Q: The target is the chaperone modulatory protein CbpM from Alphaproteobacteria, and the binder is an antibody Fv.

Target: MARTLAEVVATTEVAENDVVAWVEQRWVLPSEQDDQWLFDDADVARVSLIQELREDMDVNDDAMPVVLKLLDQVYGLRAALQEMQEAVQSLPEEHRQALQDRVQDVLRRHGQG

Starting design: VH: QVQLQESGPGLVKPSETLSLTCTVSGFSRPVKRIHWVRQAPGKGLEWLGVIRGSGKTLYNTPFTSRLTISVDTSKNQFSLKLSSVTAADTAVYYCARYLVLNGTHWGQGTLVTVSS VL: EIVLTQSPDFQSVTPKEKVTITCRASQSNGGYYHWYQQKPDQSPKLLIKHTFILESGIPSRFSGSGSGTDFTLTINSLEAEDAATYYCQQSFAGRATFGQGTKLEIK

Predicted structure:
């Protein structure tokens, strides 16, 4: 569901000038139609996330793009890993089990750090 | 390491104001956001509201006229006041800290009974 | 206002079986979805955050999936200690909303 800037302000209770600044800084990337920004659900989630980072975690403007980029990379890596695990599940059971065991072992070793 | 502790009277008379305190300790950084959630006996979890790092509050719609959430930053204490209580307000009241990126911490909860 | 509807309300389950609990949001709004476990006389315990991410210390038999308005908690090979009430919860714009809960019992 796409939302206008006014609807985003109403639902997130983030000040309009903050949302505008974040779009201009490319911290949020809404689509544009007829000279209006349109925010999808992911864009609204991002507006709310940026508010929490600034307000509750004291992430300043210089650090914000670094934090947001790192988060994007983490979620991208998780998505790729899930796709790899799904591909393994399409293999014959014998090969699938052996690979899943090795993948789980690698994940446990690194996730324990 | 963060510990949350709810405290307040266990019994409140109808039409009076329920008043609770959440004391936060064991933290490496100041806790700025606290949610209040309640659970009536045998029922599910009901979100009441939140105070955010800015000091602004958001309340669940049914409670907007009766609920006040506040903070005393000098004491690391968060407060909940619910006015004009009835038997329907009998519940275990929790304070909880949760942020999108962090884990969650809940207090142990405190039972408040509304009875004559 | 978002309503989260869980299914089923109650389920009696044999150990070692796979259990699936669903959560449906009344509309899509960009919120984040989480799953909690609550045992009698205890505070809720976070199991899964952001639909899929297992909280530290939670057994790998728990997993989550979903998108849009439909979300699922799965317990692969149920153990006796998993008897509890499970809640889905949405976080959106600082607000939280809980589903009504699903109680699991062991046969």

How does this design sit?

A: With each chain numbered sequentially, heavy Lys32 and Arg33 form salt bridges with target Asp58 and Asp56. In CDR-H3, heavy Leu101 rests against target Leu49, Leu53 and Leu71, while light Phe92 covers target Thr11 and Val44. All structures and binding changes here are computed, not measured.

Q: Heavy Asn102 in CDR-H3 grazes target Met57. What is the expected effect of N102E?

A: It is expected to enhance binding, and becomes the working design. Glutamate also only grazes Met57, but heavy Lys56 gains a salt bridge to target Glu13 and light His50 a hydrogen bond to target Arg78, so the benefit may be indirect.

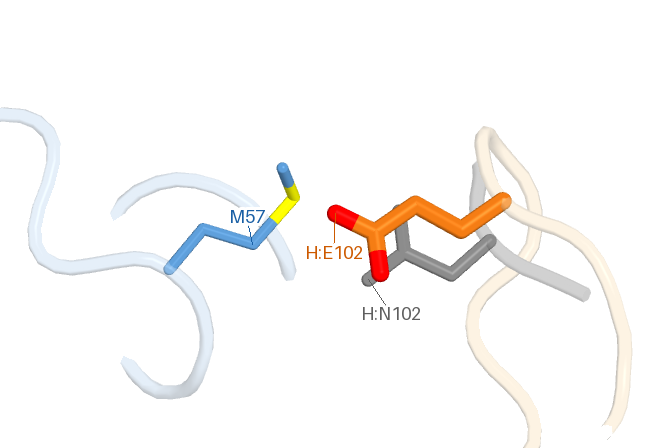
Heavy N102E beside target Met57, with the old side chain gray, the new one orange and target residues blue. Only one of the repeated predictions is pictured each time, with dashes for its possible hydrogen bonds; only those that persist from model to model count as bonds in the text.

Q: Heavy Leu99 in CDR-H3 lies against target Glu52 and Asp56. What's the likely effect of L99R?

A: A large predicted loss. Arginine contacts target Met57 and bonds to the Asp56 backbone, but heavy Gly53 and Val100 lose their backbone hydrogen bonds. The longer side chain may disturb that close fit despite its complementary charge.

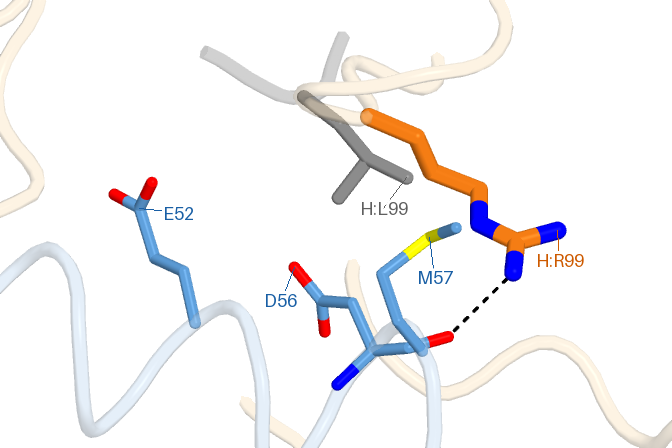
Heavy L99R with target Glu52, Asp56 and Met57.

Q: Heavy Leu58 in CDR-H2 leans on target Glu13. Does L58H make the binder less sticky?

A: No, it is predicted to be about equally sticky, and is not kept. Histidine hardly reaches Glu13, and polar contacts gained and lost elsewhere may cancel.

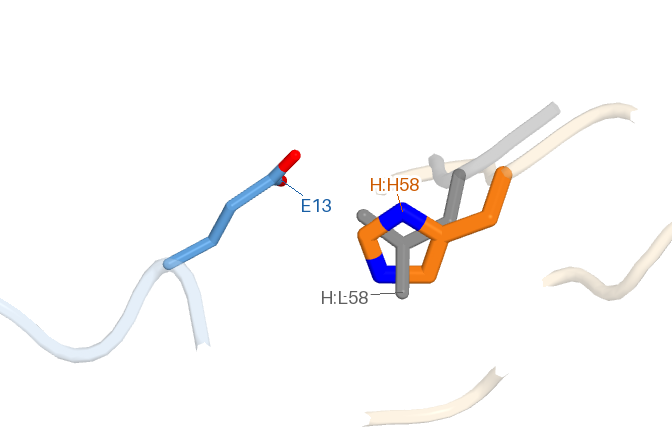
Heavy L58H with target Glu13.

Q: Light Asn29 in CDR-L1 brushes target Arg3 and Asp41. Should N29P be considered a gain-of-binding mutant?

A: No, it is predicted to lose binding. Proline makes no lasting contact, and neighbouring light Ser28 loses its hydrogen bond to target Asp41, perhaps because proline constrains the loop.

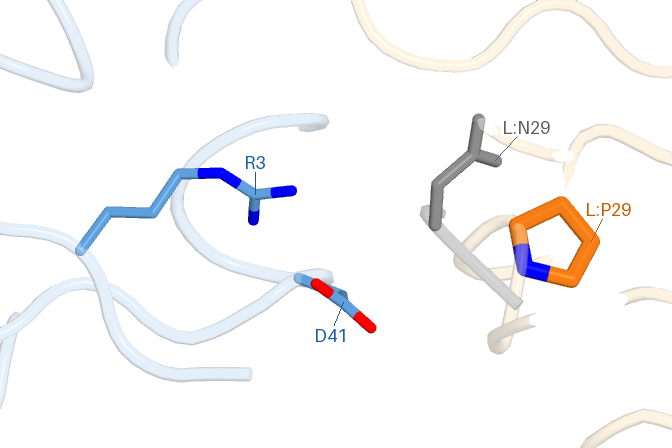
Light N29P with target Arg3 and Asp41.

Q: Light Ile53 in CDR-L2 rests on target Arg78. Does I53L leave affinity intact?

A: Yes, predicted affinity is about the same, and the working design stands. Leucine keeps that contact, as suits a similar hydrophobic side chain, although two heavy-chain salt bridges disappear.

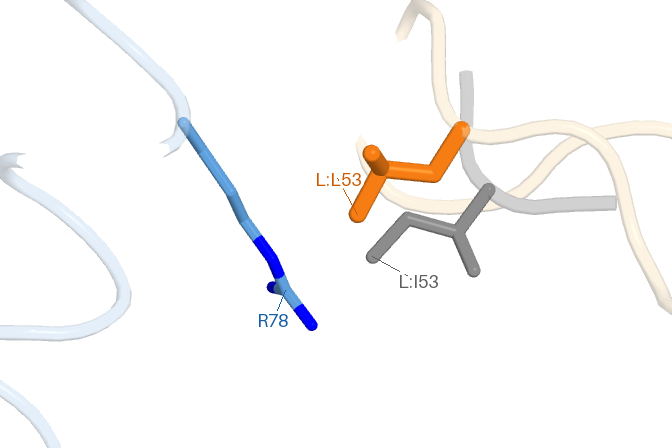
Light I53L with target Arg78.

Q: Heavy Arg29 in CDR-H1 skims target Asp56, Met57 and Asp58, heavy Thr57 in CDR-H2 has no stable contact, and light Ser28 bonds to target Asp41. What is expected of heavy R29V/T57N with light S28V?

A: They are expected to diminish binding greatly. No reliable pose emerges, so contacts cannot explain the loss, and no single replacement can be blamed.

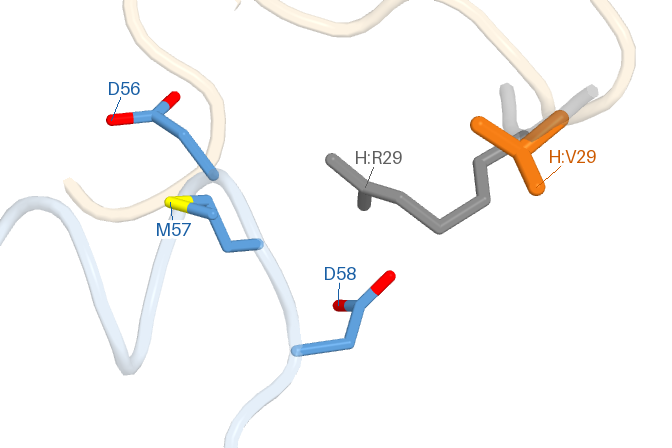
Heavy R29V laid onto the earlier design's pose, with target Asp56, Met57 and Asp58.

Q: Heavy Arg33 in CDR-H1 pairs with target Asp56. In CDR-L2, light Phe52 contacts target Arg78, while light Leu54 has no steady partner. What's the likely effect of heavy R33P with light F52M/L54F?

A: A loss in binding is predicted. Proline still touches Asp56 but cannot form the salt bridge, and neither new light residue engages the target. Losing the charge or the aromatic contact could each matter, but they are not separated here.

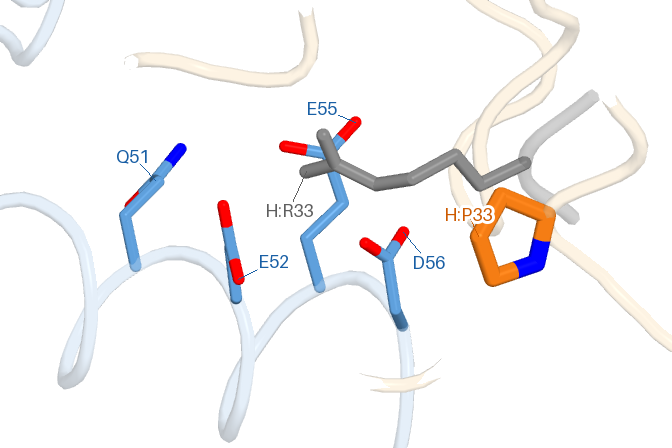
Heavy R33P with target Gln51, Glu52, Glu55 and Asp56.

Q: Heavy Val100 in CDR-H3 sits against target Glu52 and makes a backbone hydrogen bond to it. Is V100H a gain-of-binding mutant?

A: Yes, it gains predicted binding and joins the working design. Histidine keeps the backbone bond, reaches target Leu49 and Tyr75, and hydrogen-bonds to the tyrosine. Its larger, polar ring probably suits this partly hydrophobic patch.

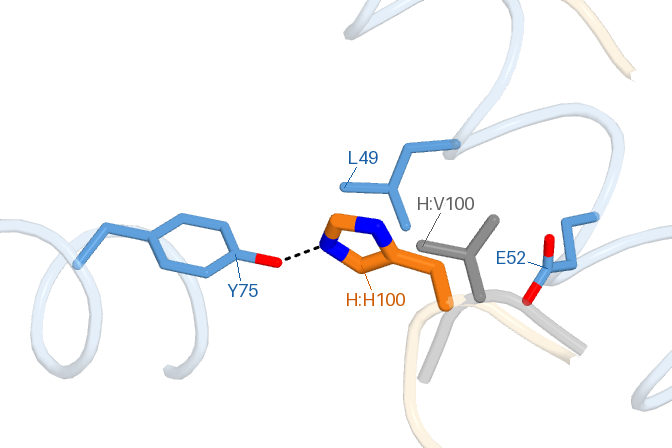
Heavy V100H with target Leu49, Glu52 and Tyr75.

Q: Heavy His100 now holds those contacts, heavy Thr57 grazes target Glu13, and heavy Thr104 in CDR-H3 has no regular contact. Does heavy T57A/H100V/T104D leave affinity intact?

A: No, predicted affinity drops. Valine retains only target Glu52, alanine still grazes Glu13, and aspartate finds no partner. Giving up the histidine's contacts plausibly contributes, though the other replacements may too.

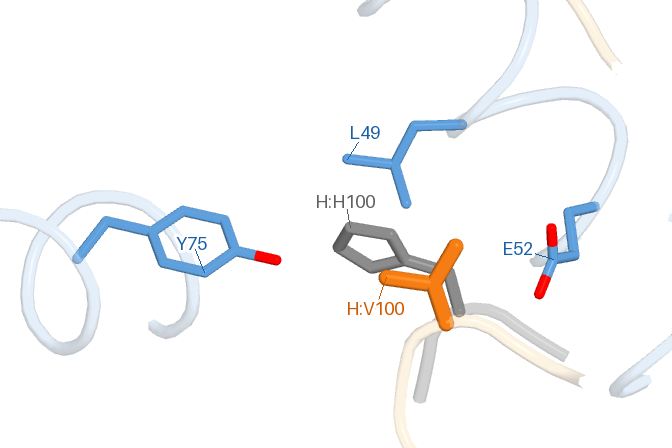
Heavy H100V with target Leu49, Glu52 and Tyr75.

Q: Light Tyr32 in CDR-L1 just reaches target Ala45. What is the expected effect of Y32L?

A: It is expected to diminish binding. Leucine has no consistent target contact, but so small a change at the interface does not explain the result.

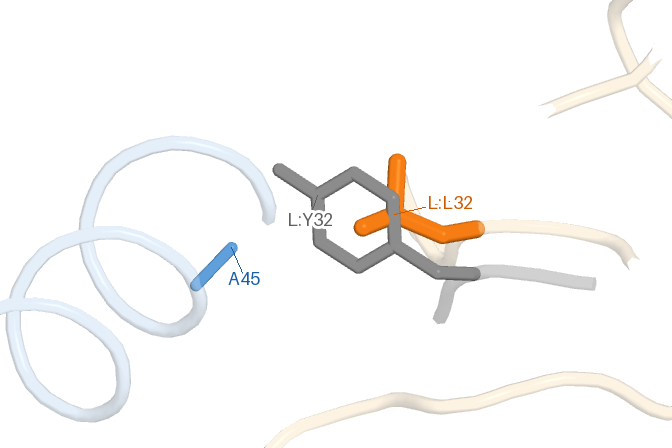
Light Y32L with target Ala45.

Q: Heavy Arg29 now rests on target Met57, heavy Gly53 in CDR-H2 makes a backbone bond to target Asp56, and heavy His100 meets target Leu49, Glu52 and Tyr75. What's the likely effect of heavy R29K/G53S/H100I?

A: A predicted loss. Lysine gains a salt bridge to target Asp58, but serine loses the Asp56 bond. Isoleucine contacts target Ser48, Leu49 and Glu52 while missing Tyr75. Either loss might outweigh the new bridge.

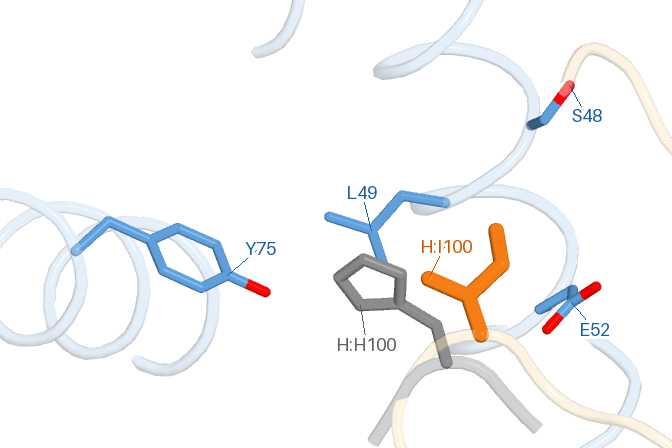
Heavy H100I with target Ser48, Leu49, Glu52 and Tyr75.

Q: Light Asn29 brushes target Asp41, light Phe52 lies on target Gln82, and heavy His100 has the same three partners. Is the binder less sticky with heavy H100N and light N29K/F52E?

A: Yes, it is modelled as far less sticky. The pose shifts, asparagine holds only target Glu52, and the new light residues make only glancing contacts. Heavy Arg52 also loses its bonds to the target backbone. Removing two rings may undermine the fit, though neither change is isolated.

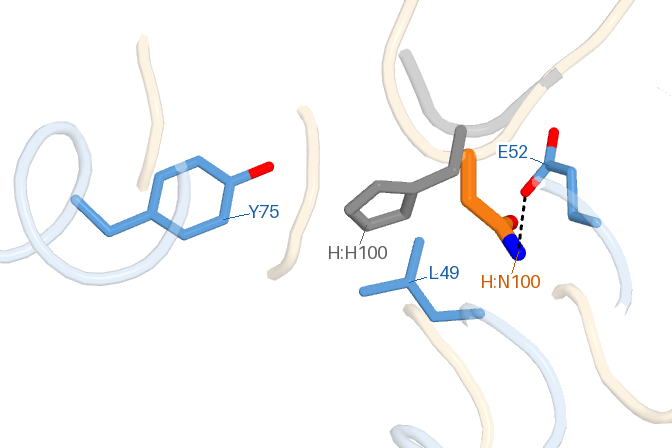
Heavy H100N with target Leu49, Glu52 and Tyr75.

Q: Heavy Thr57 only grazes target Glu13. Should T57A alone count as a gain-of-binding mutant?

A: No, it is predicted to be neutral, and threonine stays. Alanine makes the same faint contact. This suggests that the loss with heavy T57A/H100V/T104D comes from the other two replacements.

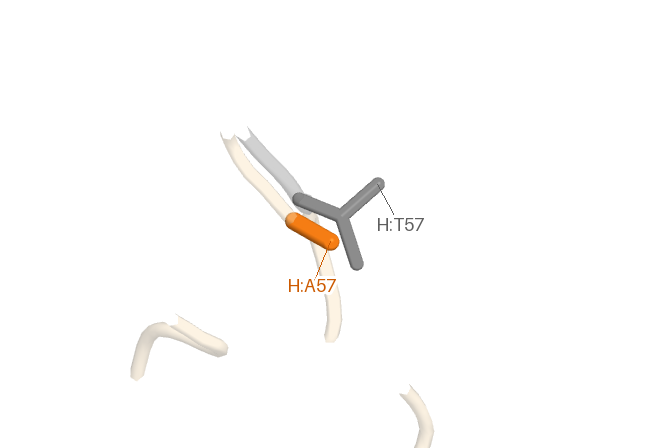
Heavy T57A, with no target residue close enough to be drawn.

Q: Returning to light Tyr32 and its marginal contact with target Ala45, does Y32D leave affinity intact?

A: Yes, computed affinity is essentially intact, and the working design is unchanged. Like leucine, aspartate makes no steady contact. The ring therefore seems dispensable, and the contacts do not explain why leucine fares worse.

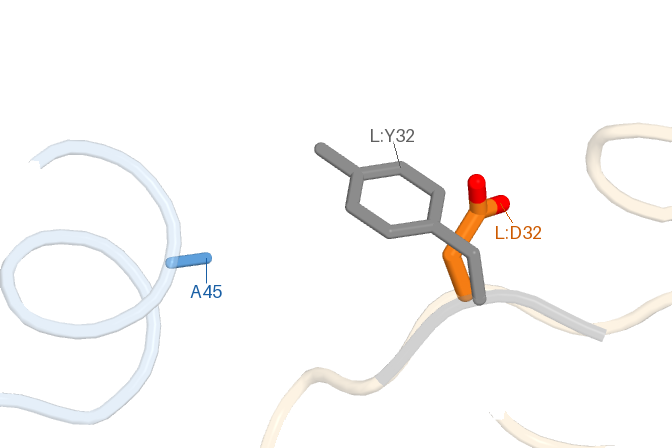
Light Y32D with target Ala45.

Q: Heavy Gly53 bonds to target Asp56, heavy His100 engages target Leu49, Glu52 and Tyr75, and heavy Glu102 skims target Met57. What is expected of heavy G53S/H100V/E102D?

A: It is expected to diminish binding sharply. There is no dependable pose from which to read contacts. Altering two previously improved positions along with a flexible glycine may compound the cost.

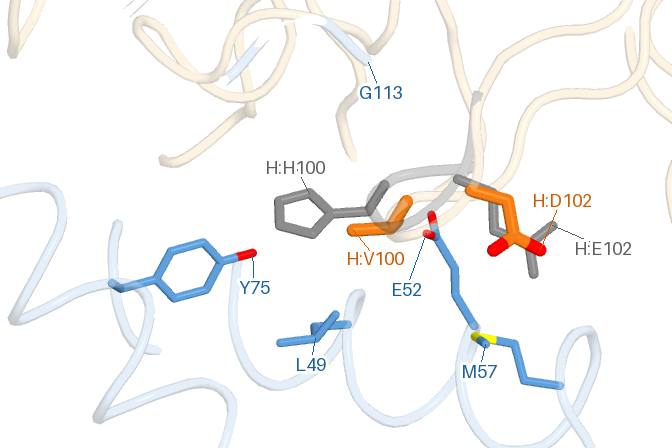
Heavy H100V/E102D with target Leu49, Glu52, Met57 and Tyr75.

Q: Heavy Gly103 in CDR-H3 and light Ala96 in CDR-L3 lack steady target contacts, while heavy His100 meets target Leu49, Glu52 and Tyr75. What's the likely effect of heavy H100V/G103T with light A96L?

A: A predicted gain, and this becomes the working design. Valine keeps Leu49 and Glu52 but gives up Tyr75, and light framework Gly66 gains a backbone hydrogen bond to target Gln82. Neither the threonine nor the leucine engages the target. They may help by shaping the loops, but the gain belongs to the combination.

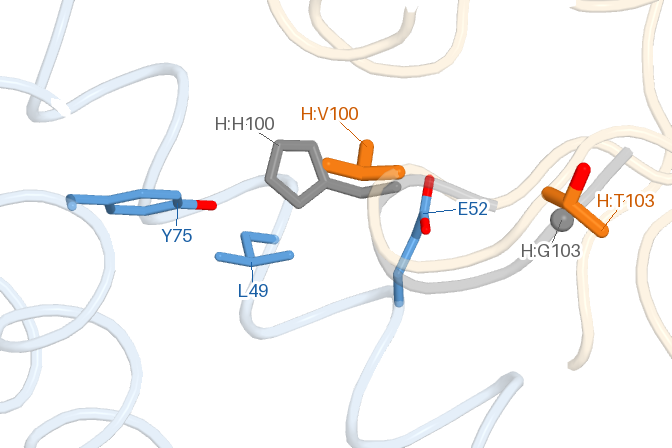
Heavy H100V/G103T with target Leu49, Glu52 and Tyr75.

Q: Which design is best overall?

A: The one carrying heavy N102E/G103T and light A96L, with heavy position 100 back at valine. It is predicted to bind far better than the start, with a confidently modelled interface.

Final design: VH: QVQLQESGPGLVKPSETLSLTCTVSGFSRPVKRIHWVRQAPGKGLEWLGVIRGSGKTLYNTPFTSRLTISVDTSKNQFSLKLSSVTAADTAVYYCARYLVLETTHWGQGTLVTVSS VL: EIVLTQSPDFQSVTPKEKVTITCRASQSNGGYYHWYQQKPDQSPKLLIKHTFILESGIPSRFSGSGSGTDFTLTINSLEAEDAATYYCQQSFAGRLTFGQGTKLEIK

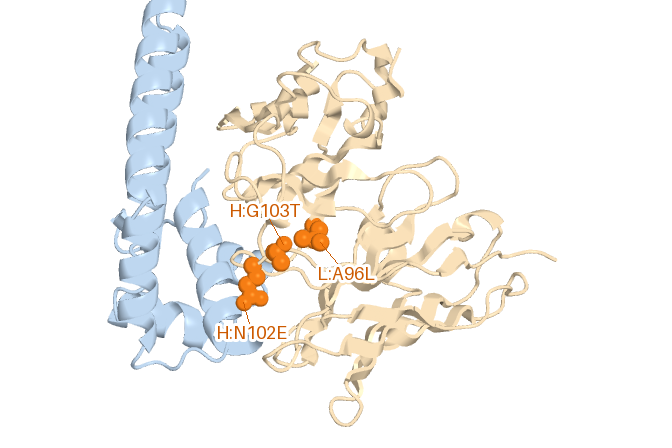
The whole final complex, with the target pale blue, the binder pale orange and side chains that differ from the start as orange spheres.

Q: What does this target want from a binder?

A: The predictions favor positive side chains at heavy 29, 32 and 33, facing target Glu52, Asp56 and Asp58, with heavy Arg52 bonding to target Gln51 and the backbone of Thr12 and Glu13. They also favor keeping the backbone bonds of heavy Gly53 and position 100.

Hydrophobic side chains carry much of the rest: heavy Leu101 on target Leu49 and Leu71, light Phe52 and Ile53 on target Arg78, and light Phe92 on target Thr11 and Val44. Glutamate is preferred to asparagine at heavy 102. At heavy 100, histidine beats valine as a single replacement, yet valine with heavy Thr103 and light Leu96 does better still.

The predictions disfavor arginine at heavy 99, proline at light 29 and leucine at light 32. Serine at heavy 53 and proline at heavy 33 are also suspect, though they appear only in combinations.